# Editing a nanobody against a Streptococcus uberis thioredoxin family protein

The target, a thioredoxin family protein from Streptococcus uberis: MTQKKIKELISQNNNNIIYIGRRSCPYCQQFITTLEPSILKTQAKIYYLNTEEKDKELFDFADKYQIKEIPQLLVFRENEIVEKYDRSTNQEGLIDFLKKYN

The starting nanobody: QVQLVESGGGLVQAGGSLTLSCVASGRTISDYTMGWFRQAPGKEREFVAAILVLSGITNYADSVKGRFTISRDDAKNTVYLQMNSLKPEETAVYYCAAYRISSLRGGVDGFEYWGQGTQVTVSS

Predicted structure:
């Protein structure tokens, strides 16, 4: 997903769910085994911010929003984080989170 | 833009087996969640199976679980549906479908790309 698309999505006057991660991250690999089936079950719309390619725009985005670790599942609206998914919950908690903002 | 072409459909007797293939072109399937849907005459298109792009987890409709297997071969850019112990009520047009990794969305509405379909007819 391009930085132009990210800036468009997070500025909207509606909630957008963004998954931030990469395939090479072991914690991300573990998290997606729960995330992907939950997206299918809830029919949620989520955007994927792939951090595999580390450029200045990605670092600036992470600094602005204080994103220090991955994976992250965040809800944005009008350039602000509305909620951060608490990964200590189980799949039921993830499904509830997805439904709340779907 | 990915293009999907199904093959392997045909006439089979109840209890028989078929393997469907879906060859993709234009893009590598490694960036897509791939799925199979079917539509019987006079019915809504229904989910059959999917193989999820990030996790590789397979998901099946309850009615086919244990009898159907979805798989992918990235080197051949092809997705398969192995259908065993086929029943007459599984007579339908089977569609290959995909959605791209950059926009993760579930359900029929989430699948963006569709093949033309392949007819499967199961006779009693």
């Amino acid at each position: 997903m391009t930085q132009k698309k990210i800036k468009e999505l997070i500025s909207q006057n509606n909630n957008n769910i963004i998954y931030i991660g990469r395939r090479s991250c072991p914690y991300c690999q573990q998290f997606i085994t729960t995330l992907e089936p939950s997206i299918l079950k809830t029919q949620a719309k989520i955007y994927y911010l792939n951090t595999e390619e580390k450029d200045k725009e990605l670092f600036d985005f992470a600094d602005k929003y204080q994103i220090k670790e991955i994976p992250q599942l965040l809800v944005f609206r009008e350039n602000e984080i509305v909620e951060k998914y608490d990964r200590s919950t189980n799949q039921e908690g993830l499904i509830d989170f997805l439904k709340k903002y779907n | 833009q990915v293009q999907l072409v199904e093959s392997g459909g045909g006439l089979v007797q109840a209890g028989g087996s078929l393997t469907l293939s879906c060859v993709a072109s234009g893009r590598t399937i490694s960036d897509y969640t791939m799925g199979w849907f079917r539509q019987a005459p006079g019915k809504e298109r229904e989910f059959v199976a999917a193989i999820l792009v990030l996790s590789g987890i397979t998901n099946y409709a309850d009615s086919v679980k244990g009898r159907f297997t979805i798989s992918r071969d990235d080197a051949k850019n092809t997705v398969y549906l192995q259908m065993n112990s086929l029943k007459p009520e599984e007579t339908a047009v089977y569609y290959c479908a995909a959605y791209r990794i950059s926009s993760l969305r579930g359900g029929v509405d989430g699948f963006e790309y569709w093949g033309q379909g392949t007819q499967v007819t199961v006779s009693s």

The site spanned target helix residues Ile32 to Leu40 and the stretch from Gln43 to Tyr48. The binder's CDR2 loop gathered around target Glu36, its CDR3 paired backbones with target Ile46 and Tyr48, and its CDR1 reached target Arg23.

Every structure and outcome here was computed, and would need experiments to confirm it. Each round edited the baseline, the best design so far. Numbering is sequential along each chain, and residues are the binder's unless marked as the target's.

## Asp31 to Tyr, Ser103 to Leu, Leu104 to Val

In the model, these edits appeared to compromise binding severely, leaving no reliable pose. Asp31 had formed a salt bridge with target Arg23, which tyrosine cannot do. Leu104 had packed against target Ile39 and Ile46, where valine may fall short.

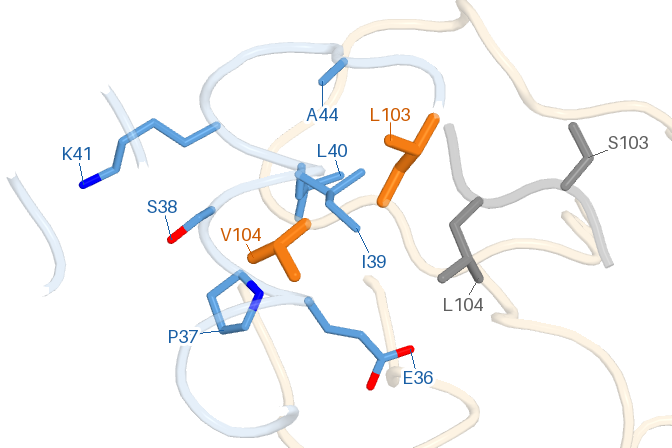
Leu104 to Val and Ser103 to Leu on the earlier pose near target Ile39 and Leu40, with old side chains gray, new ones orange and target residues blue. In every panel, a dashed line is a polar contact in that particular model; the text counts only contacts that most of the models share.

## Leu52 to Ile, Ser103 to Tyr, Leu104 to Met

Predicted binding under this trio was badly impaired, and the binder could not be placed confidently. Leu52 had rested on target Glu36 and Pro37. Both leucine replacements stayed hydrophobic, so perhaps shape mattered, or tyrosine crowded the spot where Ser103 had grazed the target.

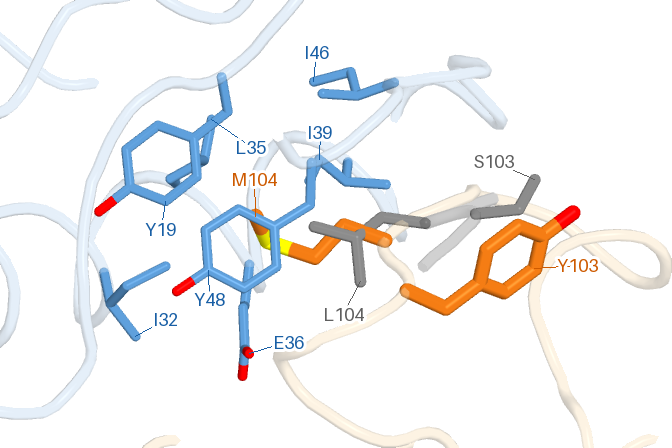
Leu104 to Met and Ser103 to Tyr, with target Ile39, Ile46 and Tyr48.

## Leu52 to Ile, Leu54 to Ile, Leu104 to Thr

After these edits, the computed affinity was lower, and the pose changed. Leu54 had nestled among target Tyr19, Ile32, Glu36 and Tyr48, whereas Ile54 held no lasting contact. Thr104 only brushed target Met1, and Ile52 lay on target Thr33 and Pro37. Branching next to the backbone may have fitted less well than leucine's longer reach.

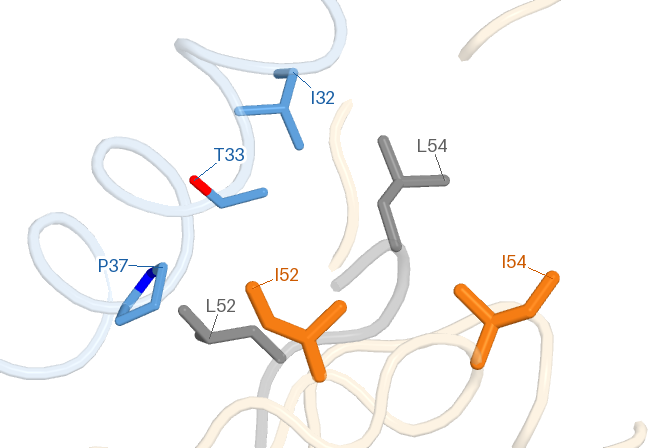
Leu52 to Ile and Leu54 to Ile near target Ile32, Thr33 and Pro37, with the old binder laid onto the new pose.

## Ser55 to Pro, Leu104 to Ile, Gly106 to Leu

By the calculation, this set appeared to weaken binding greatly, and no dependable pose emerged. Ser55 had hydrogen-bonded to target Glu36 through both backbone and side chain. Proline has neither the amide hydrogen nor the hydroxyl, although the two CDR3 edits could also have contributed.

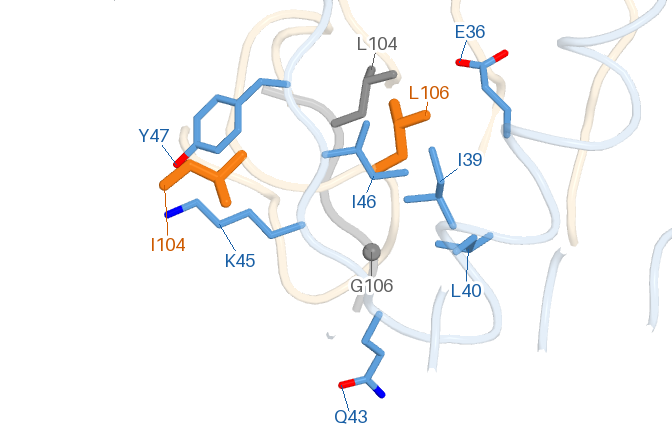
Leu104 to Ile and Gly106 to Leu on the earlier pose, near target Ile39, Leu40 and Ile46.

## Leu54 to Asn, Ser55 to Phe, Gly106 to Val

Modelled binding was sharply impaired here, with no settled placement. Asparagine made a hydrophobic contact residue polar, and phenylalanine removed the hydroxyl that had bonded to target Glu36. Gly106 had skimmed target Ile39 and Leu40, possibly leaving little room for valine.

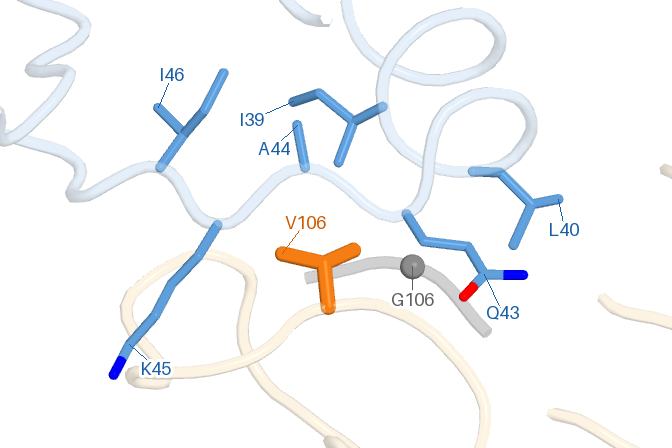
Gly106 to Val on the earlier pose, near target Leu40, Gln43 and Ala44.

## Ser55 to Arg, Ser103 to Ala, Gly107 to Tyr

After these changes, the expected affinity was far lower, and the pose was uncertain. Arginine might seem a natural partner for target Glu36, but Ser55 had also sat against target Ile32, perhaps too snugly for a long replacement. Tyrosine added further bulk where Gly107 had grazed target Leu40.

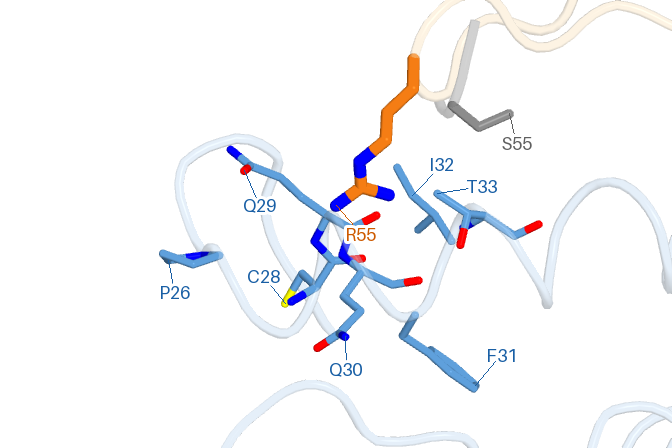
Ser55 to Arg on the earlier pose, near target Ile32 and Thr33.

## Leu52 to Met, Leu54 to Asn, Arg105 to Lys

In the model, this combination appeared to compromise binding heavily, giving no trustworthy pose. Lysine kept the positive charge that Arg105 had held near target Lys45. Asn54 featured in a second steep decline, suggesting a need for hydrophobic packing there, though it was never tested alone.

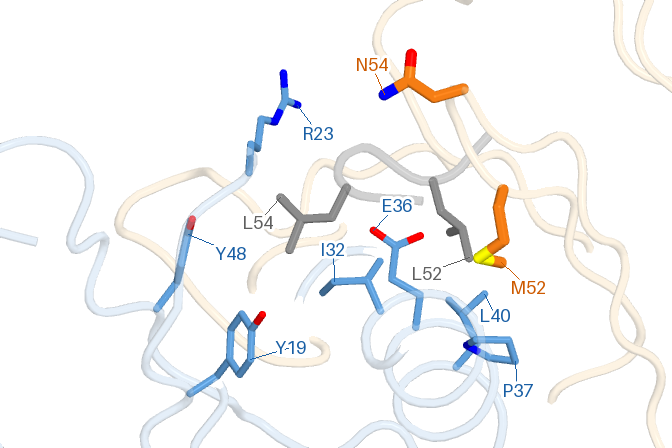
Leu52 to Met and Leu54 to Asn, with target Tyr19, Ile32, Glu36 and Tyr48.

## Leu52 to Val, Ser102 to Arg, Ser103 to Lys

Predicted binding under these edits was roughly preserved, but in a different pose. Ser102 had paired backbones with target Tyr48. Arg102 instead formed a salt bridge with target Glu69 and hydrogen bonds with target Ile70, while approaching the like-charged target Arg87. Val52 met target Pro26, and Lys103 bonded to target Arg22. These new contacts apparently just offset the old, and the starting design remained the baseline.

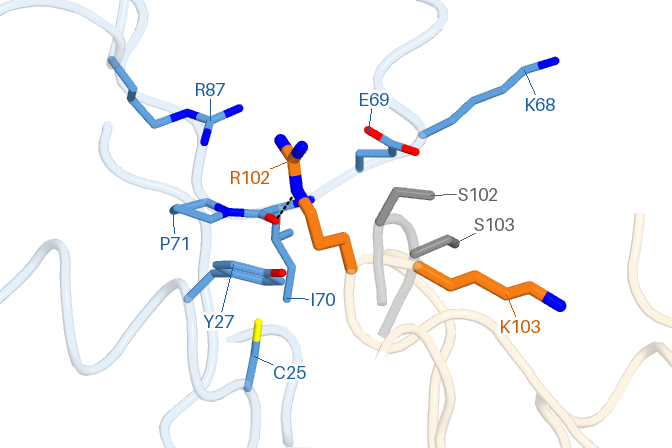
Ser102 to Arg and Ser103 to Lys near target Tyr27, Glu69 and Ile70, with the old binder laid onto the new pose.

## Leu52 to Met, Ser55 to Gly, Gly56 to Arg

After this trio, the computed affinity was much lower, with no convincing pose. Glycine removed the Ser55 side-chain bond to target Glu36, and arginine replaced a glycine that had only brushed that residue. Together they may have reshaped the CDR2 turn.

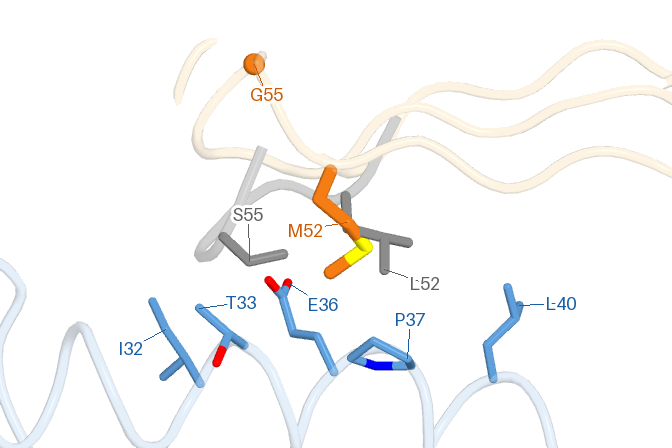
Leu52 to Met and Ser55 to Gly on the earlier pose, near target Glu36 and Pro37.

## Tyr32 to Phe, Arg100 to Asp, Ser103 to Thr

By the calculation, these edits appeared to boost binding, and all were carried into a new baseline. Thr103 packed on target Lys45, which serine had only grazed, plausibly through its extra methyl group. Positions 32 and 100 made no steady target contact before or after, so any effect of theirs was probably indirect. Leu104 gained packing on target Tyr48, while Val53 lost a backbone bond to target Glu36.

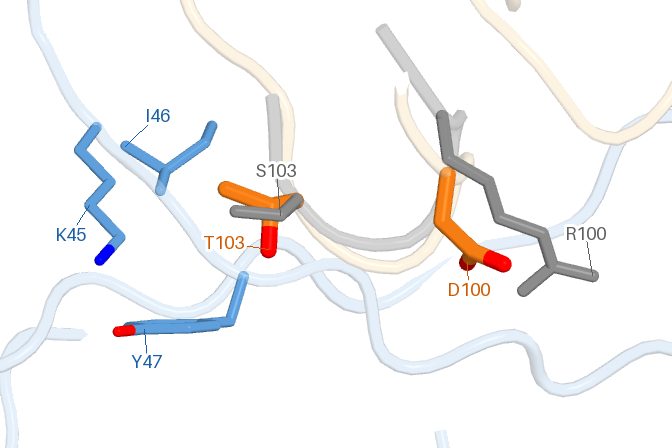
Ser103 to Thr and Arg100 to Asp, with target Lys45, Ile46 and Tyr47.

## Phe32 to Tyr, Tyr99 to Pro, Thr103 to Ser

Modelled binding under this set was severely impaired, without a reliable pose. Two edits undid recent changes, including the threonine that had packed on target Lys45. Yet the starting design had docked with Tyr32 and Ser103, so suspicion fell on proline, which may have distorted CDR3 from a position outside the interface.

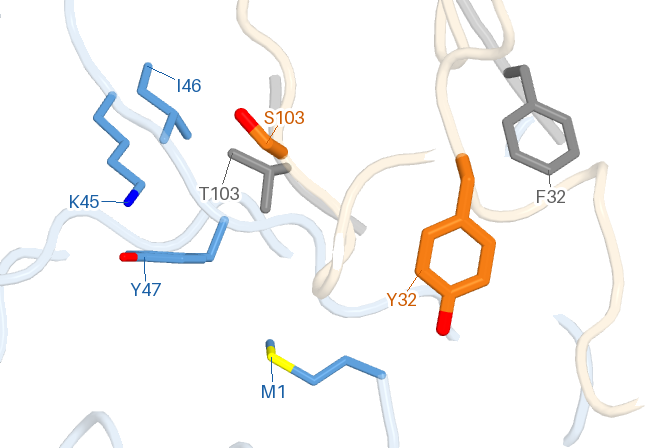
Thr103 to Ser and Phe32 to Tyr, with target Lys45 and Tyr47.

## Ile57 to Leu, Tyr99 to Gln, Ile101 to Ala

After these edits, the predicted affinity was higher, and this design became the baseline. Ile57 had by then rested on target Pro37, and Leu57 covered target Thr33 as well. Ala101 gave up most of the packing on target Tyr48, and Gln99, like tyrosine, stayed off the target.

Elsewhere, Val53 regained its bond to target Glu36, Leu52 reached target Leu40 and Ser55 returned to target Ile32, while Gly106 lost a backbone bond to target Ala44. Better seating of CDR2 may have outweighed the CDR3 losses, but no single edit could be credited.

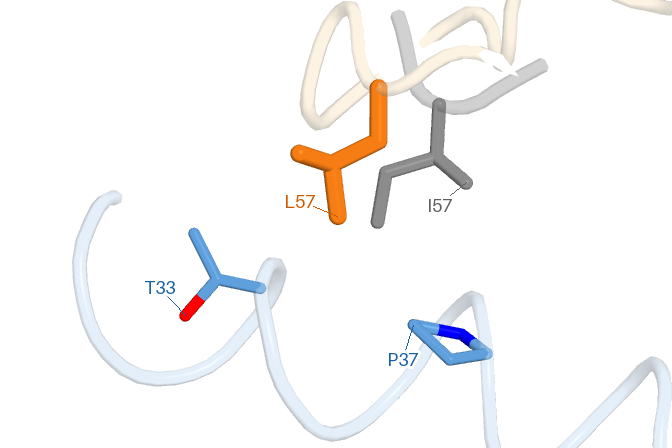
Ile57 to Leu, with target Thr33 and Pro37.

## Ala101 to Asp, Ser102 to Gly, Leu104 to Phe

In the model, these changes appeared to compromise binding greatly. Asp101 gained a salt bridge with target Lys5, and Phe104 still packed on target Ile39 and Ile46. However, the backbone bonds from positions 102 and 104 to target Tyr48 and Ile46 both vanished, as did that from Val53 to target Glu36. The new charge pair apparently could not compensate.

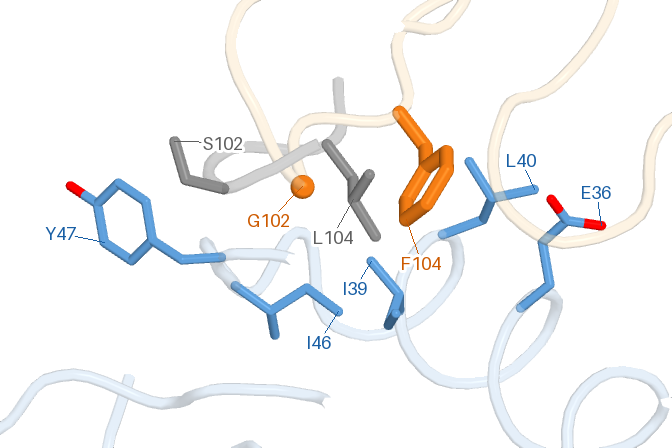
Leu104 to Phe and Ser102 to Gly near target Ile39 and Ile46, with the old binder laid onto the new pose.

## Thr33 to Val, Leu52 to Asp, Gly107 to Ala

Expected binding was badly impaired, and no clear pose was found. Leu52 had packed on target Glu36 and Leu40, so aspartate probably traded hydrophobic contact for repulsion between acids. The other two positions had only grazed the target.

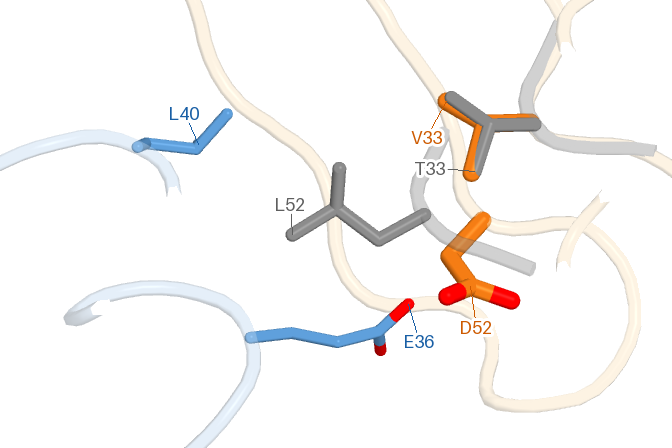
Leu52 to Asp and Thr33 to Val on the earlier pose, near target Glu36 and Leu40.

## Ser55 to Leu, Leu57 to Gln, Gly106 to Val

After this set, the modelled affinity was far lower, with the placement unresolved. Leucine could not supply serine's hydroxyl to target Glu36, and glutamine brought a polar group to the contact with target Thr33 and Pro37. Valine again added bulk at position 106.

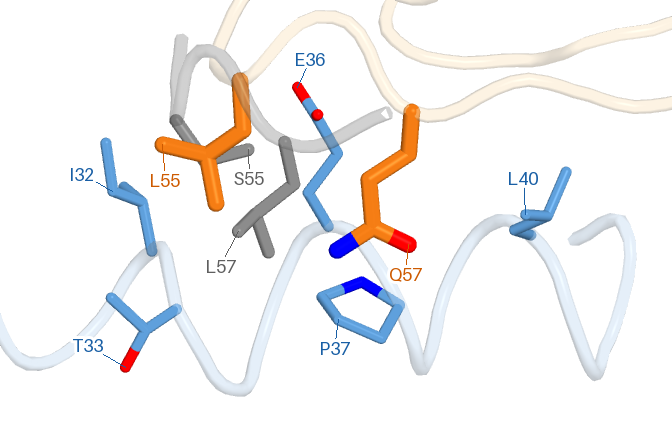
Ser55 to Leu and Leu57 to Gln, with target Thr33, Glu36 and Pro37.

## Val53 to Leu, Leu57 to Ile, Gly106 to Ser

By the calculation, these edits appeared to weaken binding greatly, and the pose shifted. Leu53 kept its backbone bond to target Arg23 and reached target Tyr48, but lost its bond to target Glu36. Ile57 slid onto target Glu36 and Leu40, and Ser106 made no steady contact. Ser102 lost its pairing with target Tyr48, suggesting that the shift disturbed both loops.

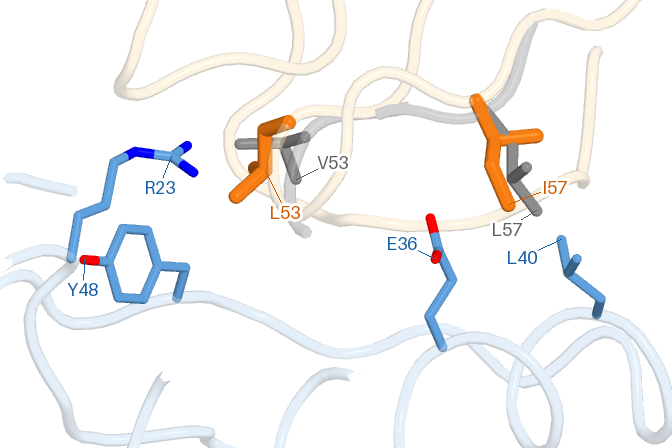
Val53 to Leu and Leu57 to Ile near target Arg23, Glu36 and Tyr48, with the old binder laid onto the new pose.

## What the predictions favored

The best design carried Tyr32 to Phe, Ile57 to Leu, Tyr99 to Gln, Arg100 to Asp, Ile101 to Ala and Ser103 to Thr. Its predicted binding was far better than at the start, with a confidently modelled interface.

Its sequence: QVQLVESGGGLVQAGGSLTLSCVASGRTISDFTMGWFRQAPGKEREFVAAILVLSGLTNYADSVKGRFTISRDDAKNTVYLQMNSLKPEETAVYYCAAQDASTLRGGVDGFEYWGQGTQVTVSS

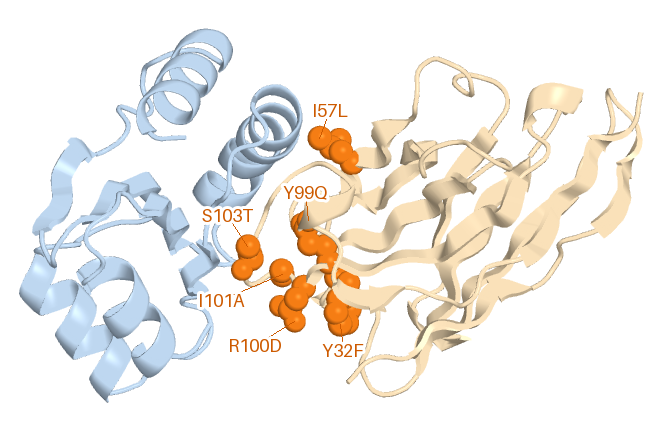
The final complex, with the target pale blue, the binder pale orange and side chains that differ from the start as orange spheres.

Because edits came in threes, these preferences remained inferences. On the target's helix, the predictions favored hydrophobic leucines at 52, 54 and 57, with Val53, Leu54 and a small, hydroxyl-bearing Ser55 hydrogen-bonding to target Glu36. Along the target's strand, they favored backbone pairing by Ser102 and Leu104, with that leucine against target Ile39 and Ile46, and a compact Thr103 on target Lys45 and Tyr47.

They disfavored polar residues at 54, an acid at 52, proline at 99 and side chains at glycines 106 and 107. Every variant that replaced Leu54, Ser55 or Leu104 fared worse, even when the replacement looked chemically conservative.